Designing a minibinder against a DUF721 domain-containing protein

The site on this target, a DUF721 domain-containing protein from Comamonadaceae, posed a problem of mixed chemistry. A binder had to cover a leucine-rich helical face and the neighbouring strands while accommodating serine hydroxyls, backbone groups and a glutamate, all of which are costly to bury without a partner.

Target sequence: MNAHTSRQHLPLSLQEAAQASPVLAHLSELSRESQARLLAIRPILPAVLHPAVLAGPIEGRNWCLIVKNNAAAAKIRQLLPAFETRLRSQGLPVDSIRIKVQSPAN

Starting binder, 88 residues: SSSLSEEEIEEYIEEFEEAIREQLKILYKVLGITEKEKEEAEEQVLQYLFNFEVYVEKNGLLGEEGFDKLVDEMARVIIKSILEERKQ

The predicted pose of the binder on its target:
């Protein structure tokens, strides 16, 4: 595992994204940053809620969580202060966490 | 920059979503992507779309060449990520 994560073995998709399109490189970085934060809080997120949460958009230190239903959102909203504390301790601080409930589409 | 309505942005993002999913469908068939792997790709598609929507709100629409290039490159990045996880 660690030998495969050396600088010489970085996934080609990330390197290709950075060279092929500035927009894609930017979106890939934002996705990585948001996913890293979701992974950091998962240990304190009740396991039953894991499938209901997706990493959402991130703008600087303003993070959004996408939540699949209102019941899950209500529970997650109560945990936000703990998430912020956890993220700070993990070196991934945020200024805010917004919750967006997956709205009805078309 | 032009003043885009929420409806115009939503329609544009839906058009992009259709394009990326069409591209991925072709790649899934060619590369034998499993149903589990398609679920993982779906999560990545959603993450990219949410970020792209914010990008479009701030920066406006891409040109036709930019749209097509982004669709192609994003699909390839998602697929490469899936294939790399297959290898562990």
């Amino acid at each position: 595992m660690n030998a495969h994560t050396s600088r010489q073995h970085l996934p080609l998709s990330l390197q290709e994204a950075a060279q092929a399109s500035p927009v894609l490189a930017h979106l890939s970085e934002l996705s990585r940053e948001s996913q890293a934060r979701l992974l950091a809080i998962r240990p304190i997120l009740p396991a039953v809620l894991h499938p209901a949460v997706l990493a959402g958009p991130i703008e600087g230190r303003n993070w959004c969580l996408i939540v699949k239903n209102n019941a899950a959102a209500a529970k997650i909203r109560q945990l936000l202060p703990a998430f912020e504390t956890r993220l700070r301790s993990q070196g991934l601080p945020v200024d805010s966490i917004r919750i967006k409930v997956q709205s009805p589409a078309n | 920059s032009s003043s885009l309505s929420e409806e115009e942005i939503e329609e544009y993002i839906e058009e992009f979503e259709e394009a990326i999913r069409e591209q991925l469908k072709i790649l899934y068939k060619v590369l034998g992507i499993t149903e589990k792997e398609k679920e993982e790709a779906e999560e990545q598609v959603l993450q990219y779309l949410f970020n792209f929507e914010v990008y479009v709100e701030k920066n406006g629409l891409l040109g036709e060449e930019g749209f097509d290039k982004l669709v192609d490159e994003m699909a390839r990045v998602i697929i490469k990520s899936i294939l790399e996880e297959r290898k562990q």

All structures and outcomes here were computed predictions, and none was confirmed by experiment.

At the start, the binder's second and third helices formed the interface. Binder Y48, F52, Y55, L70 and M74 covered the patch made by target V23, L24 and L27. Binder F50 and V54 rested on target P57, and binder K58 formed a salt bridge with target E59. Each trial made one or two swaps in the best binder so far, called the working design, and was judged against it.

Trial 1. E73→Q and V77→A changed helix 3, where E73 lay against target A20 and V77 grazed target A17 and L24. Predicted affinity stayed about level, and the working design was retained. Q73 still met target A20 and hydrogen-bonded to the side chain and backbone of target S21, while A77 only brushed target L24. Such bonds may have done little more than replace bonds to water.

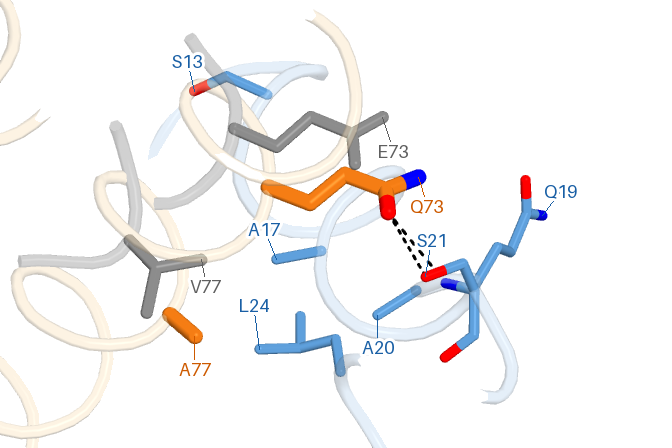
E73→Q and V77→A near target A17, A20, S21 and L24, with old side chains gray, new ones orange and target residues blue. Each close-up shows one of several predicted models, with close polar atoms joined by dashes; the text goes by what most predictions agree on, which may be fewer bonds.

Trial 2. F52→S in helix 2 and M74→E in helix 3 replaced residues that sat against target L27 and L24, respectively. Modelled engagement of the target waned sharply, and both swaps were dropped. The variant could not be placed reliably on the target. Facing leucines with a hydroxyl and a charge probably spoiled the hydrophobic patch, though the share of each swap was unknown.

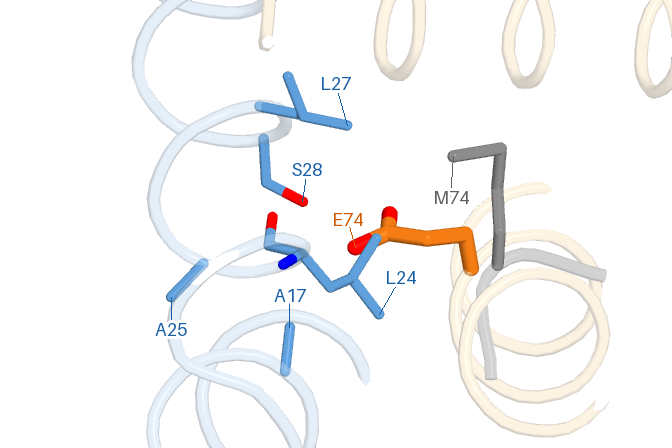
M74→E, laid onto the earlier design's pose, near target L24, L27 and S28.

Trial 3. N51→R in helix 2 came with E84→L in helix 3. N51 had touched target L30 and hydrogen-bonded to target S31, whereas E84 had no lasting contact. The complex was predicted to form far less readily, and neither swap was kept. No dependable arrangement emerged. Arginine may have been hard to accommodate at position 51, but its effect was not isolated.

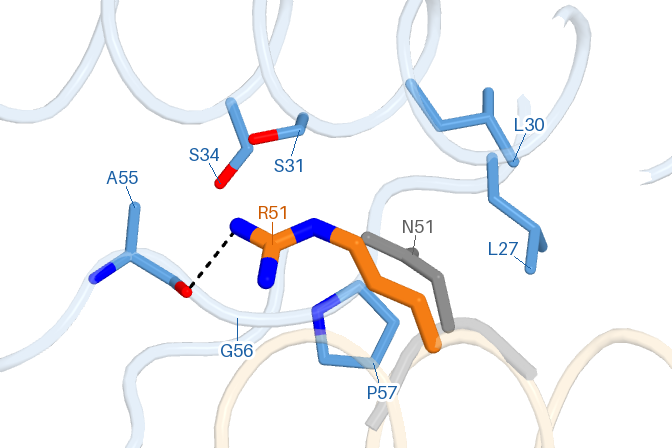
N51→R near target L30, S31 and P57.

Trial 4. L31→Y in helix 1 and K80→S in helix 3 replaced residues with no consistent target contact. The computed verdict was stabilizing for binding, and both entered the working design. Y31 and S80 lay against target P11, and Y31 hydrogen-bonded to the backbone of target H9. The binder also shifted, bringing its L27, E73 and R76 against target H9, L12 and Q8, respectively. The pair probably helped by extending the interface onto the target's N-terminal loop.

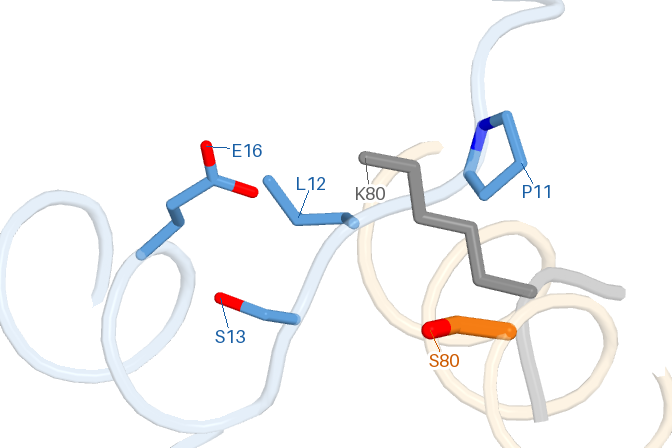
K80→S near target P11, L12, S13 and E16.

Trial 5. I26→Y altered a helix 1 residue that touched target H9. The swap was predicted to leave complex formation essentially unaffected and was not adopted. Y26 made no persistent contact, which suggested that the isoleucine's contact had contributed little.

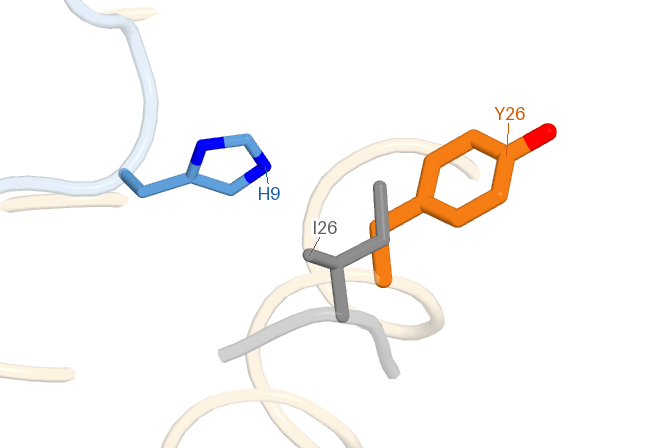
I26→Y with target H9.

Trial 6. N51→Q lengthened a helix 2 amide that met target L30 and P57 and hydrogen-bonded to target S31. The prediction was a better binder, and Q51 was carried forward. It kept the contacts with target L30 and P57, added target L27, and bonded to the backbone of target I58 in place of S31. The extra methylene apparently let the amide reach the strand while adding nonpolar contact with the helix.

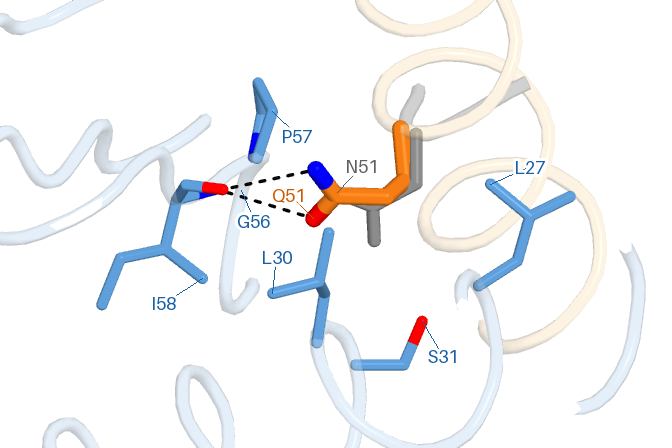
N51→Q among target L27, L30, S31, P57 and I58.

Trial 7. I20→V in helix 1 accompanied Q47→N in helix 2. I20 had no regular target partner, and Q47 skimmed target S31, Q35, L54 and A55. Expected affinity stayed about level, so the working design stood. V20 remained out of contact, while N47 touched and hydrogen-bonded to target S31. Binder Q51 gained target S31 and G56 but lost L27, and binder F50 traded target K100 and Q102 for L54. Gains and losses may have cancelled.

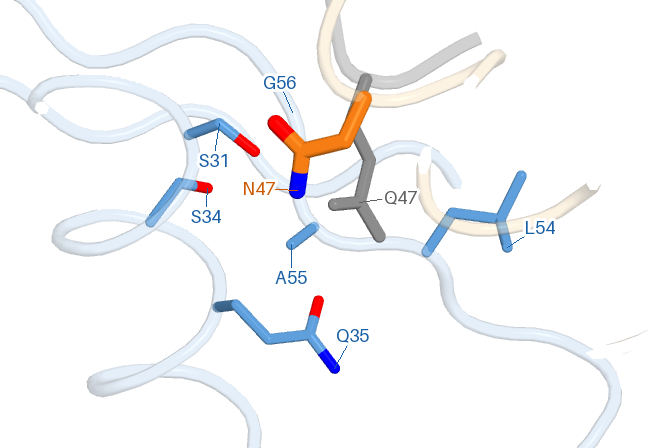
Q47→N near target S31, Q35, L54 and A55.

Trial 8. E73→L and R76→K both lay in helix 3. E73 had touched target L12 and hydrogen-bonded to target S21. R76 had rested on target Q8 and L12 and bonded to the target backbone at R7, Q8 and L10. Predicted engagement intensified, and both swaps joined the working design. L73 nestled against target L12, A20 and S21, and K76 lay along target P11 and L12. Binder K69 and I79 gained target A20 and P11, respectively, although some contacts elsewhere lapsed. Nonpolar packing seemed to outweigh the lost hydrogen bonds, but neither swap could be credited alone.

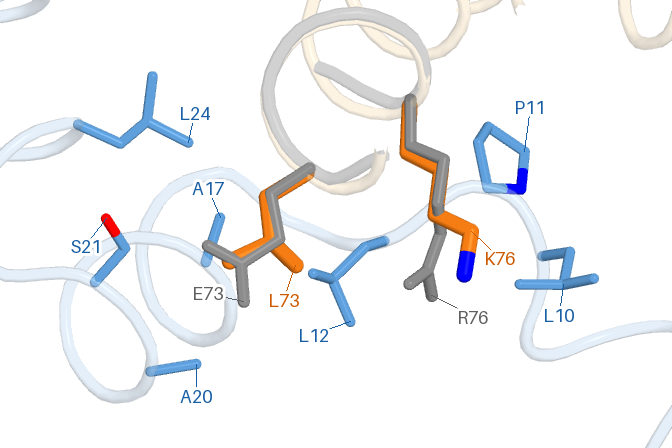
E73→L and R76→K near target P11, L12, A20 and S21.

Trial 9. L46→R and Q51→Y changed helix 2. L46 had contacted target L54 and Q102, and Q51 had linked target L27, L30 and P57 with the I58 backbone. The modelled complex formed far less readily, and the variant was discarded. R46 found no stable partner. Y51 lay against target L30, S31, G56 and P57 and hydrogen-bonded to target S34 and the G56 backbone, but the I58 bond was gone. Losing that bond, the leucine's packing or both could have explained the drop.

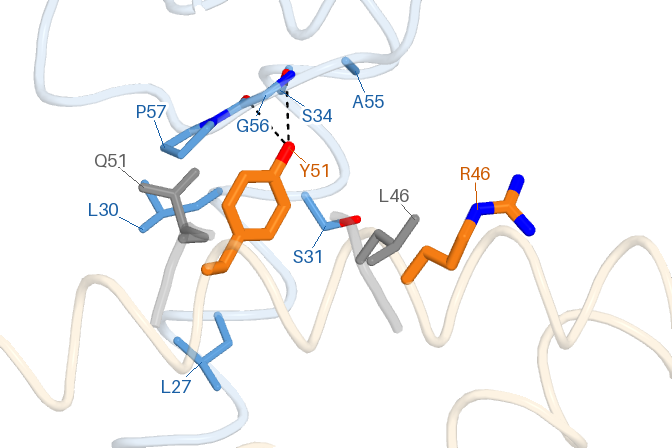
Q51→Y and L46→R with target L30, S31, S34, G56 and P57.

Trial 10. M74→I and S81→E were made in helix 3, where M74 rested on target L24 and S81 had no sustained contact. The computed verdict was destabilizing for binding, and neither was kept. I74 still met target L24, E81 grazed target L14, and binder L73 lost target S21. The branched isoleucine may have fitted less well than the flexible methionine, though this trial could not separate the swaps.

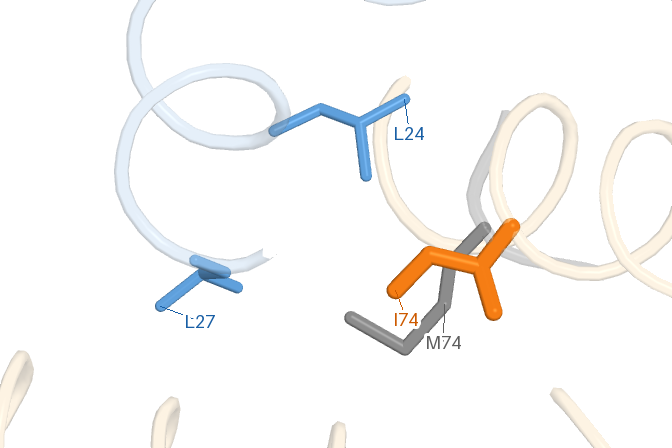
M74→I near target L24 and L27.

Trial 11. L46→K and Q47→N altered neighbours in helix 2. L46 had lain against target L54 and Q102, and Q47 had lightly touched target S31, Q35, L54 and A55. The pair was predicted to disfavor complex formation and was dropped. K46 merely brushed target L54, as N47 did target S31 and A55. Among other shifts, binder E43 lost target L54 and binder Q51 lost target L27. Since Q47→N had been tolerated in trial 7, putting a charge in place of the leucine was the likelier cause.

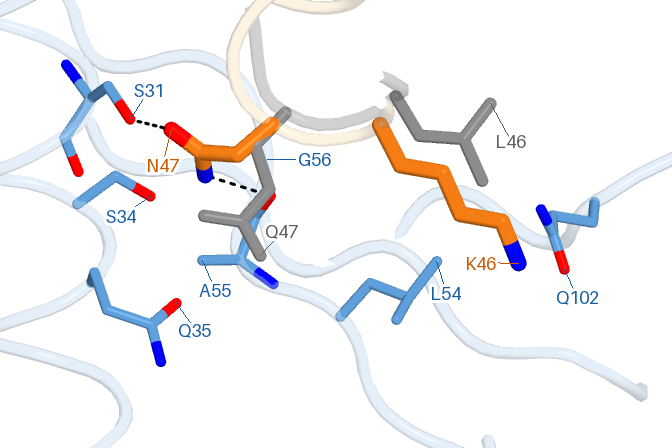
Q47→N and L46→K near target S31, L54, A55 and Q102.

Trial 12. L61→M changed a loop residue without regular target contact, and V77→A shortened a helix 3 residue that now sat against target L14. The prediction was no appreciable change in binding, and the working design stayed. M61 remained out of contact, and A77 still reached target L14. Binder L73 gained target A17 while binder K76 lost target L12. A methyl group appeared sufficient at position 77.

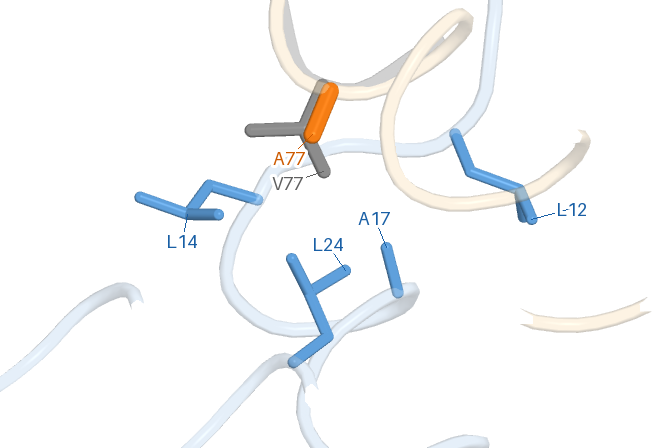
V77→A near target L12, L14, A17 and L24.

Trial 13. D68→E, at a helix 3 position with no lasting contact, was paired with V77→A, opposite target L14. Predicted affinity stayed about level, and neither swap was adopted. E68 found no partner, A77 kept target L14, and the same shifts appeared at binder L73 and K76. This again suggested that valine's extra bulk mattered little.

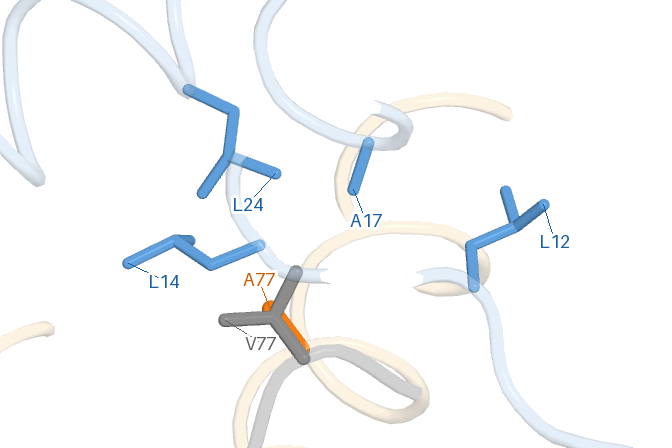
V77→A with target L12, L14, A17 and L24.

Trial 14. Q51→N in helix 2 came with S80→A in helix 3. Q51 had touched target L27, L30 and P57 and bonded to the I58 backbone, while S80 had bonded to the backbone of target L12. Computed engagement waned, and the variant was set aside. N51 touched target L30 and returned to bonding with target S31. A80 lay on target P11 but had no hydroxyl to offer. Losing either bond to the backbone could have contributed, and trial 6 implicated the shorter amide.

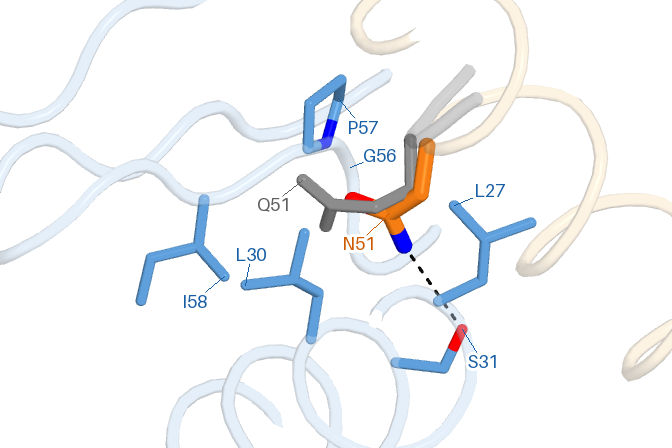
Q51→N near target L30, S31, P57 and I58.

Trial 15. M74→I alone replaced the helix 3 methionine lying against target L24. The complex was expected to form less readily, so methionine stayed. I74 only skimmed target L24, suggesting that a shorter, β-branched side chain suited this space poorly. The swap could therefore have accounted for trial 10, although the contact with L24 had survived there, so reach alone was an incomplete explanation.

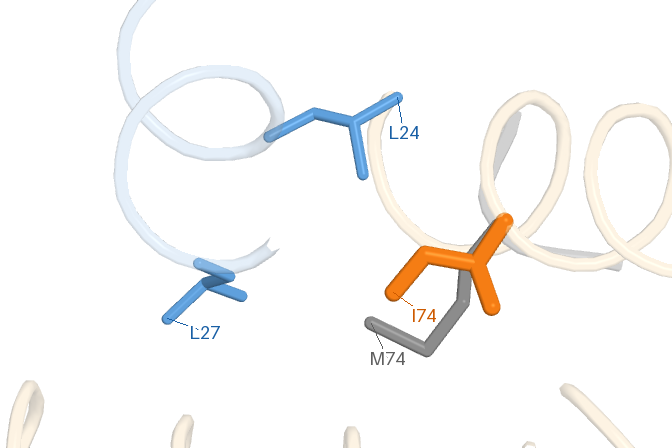
M74→I with target L24 and L27.

Trial 16. Q51→N shortened the helix 2 amide bonded to target I58, and M74→L changed the helix 3 partner of target L24. The predicted verdict was destabilizing for binding, and both were dropped. N51 met target L30 and P57 but missed L27 and I58. L74 kept target L24, while binder L73 lost target S21. The shorter amide was a plausible cause, leaving the leucine's own effect unresolved.

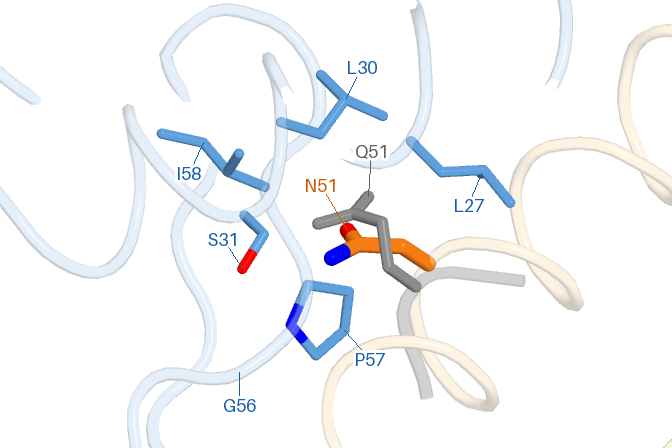
Q51→N among target L27, L30, P57 and I58.

Trial 17. Q51→N, at the residue bridging target L27 and I58, was combined with L70→F in helix 3, where L70 had covered target V23 and L24. The pair was predicted to disfavor complex formation strongly and was not kept. N51 retained only target L30. F70 added target L27 to the leucine's contacts, but binder Y55 lost target H26 and binder L73 lost target S21. The drop exceeded those of the other Q51→N variants, so the bulky ring may have disturbed nearby packing, though it was never tested alone.

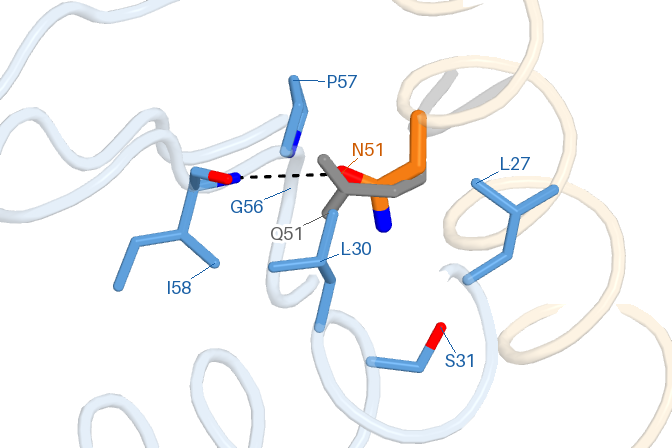
Q51→N with target L27, L30, S31, P57 and I58.

The best design overall came from trial 8 and carried L31→Y, N51→Q, E73→L, R76→K and K80→S. It was predicted to bind far better than the start, and its interface was modelled with confidence.

Final binder: SSSLSEEEIEEYIEEFEEAIREQLKILYKVYGITEKEKEEAEEQVLQYLFQFEVYVEKNGLLGEEGFDKLVDLMAKVIISSILEERKQ

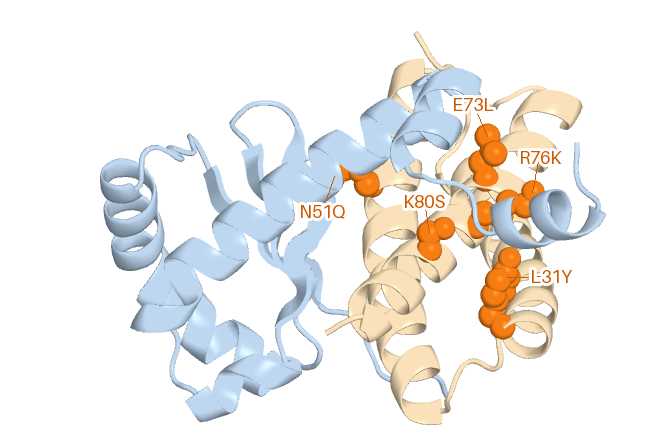
The final complex, with the target pale blue, the binder pale orange and the side chains that differ from the start as orange spheres.

The predictions favored a hydrophobic centre, with binder Y48, F52, Y55, L70 and M74 covering target V23, L24 and L27. Along the strands, the best design kept binder L46 on target L54, binder F50 and V54 on target P57, and binder K58 paired with target E59. The clearest preferences in the binder were methionine over isoleucine at 74 and glutamine at 51, long enough to bond to the backbone of target I58. The predictions also favored covering target P11, L12 and A20 with binder Y31, S80, L73 and K76, which supplied nonpolar surface and hydroxyls for backbone bonds, although these swaps were assessed in pairs. Binder position 77 accepted valine or alanine.

Mostly on the evidence of paired swaps, the predictions disfavored polar residues at binder positions 52 and 74, a positive charge at 46, a shorter or much bulkier residue at 51, and probably phenylalanine at 70. Added hydrogen bonds to the target's serines did not reliably bring a predicted gain.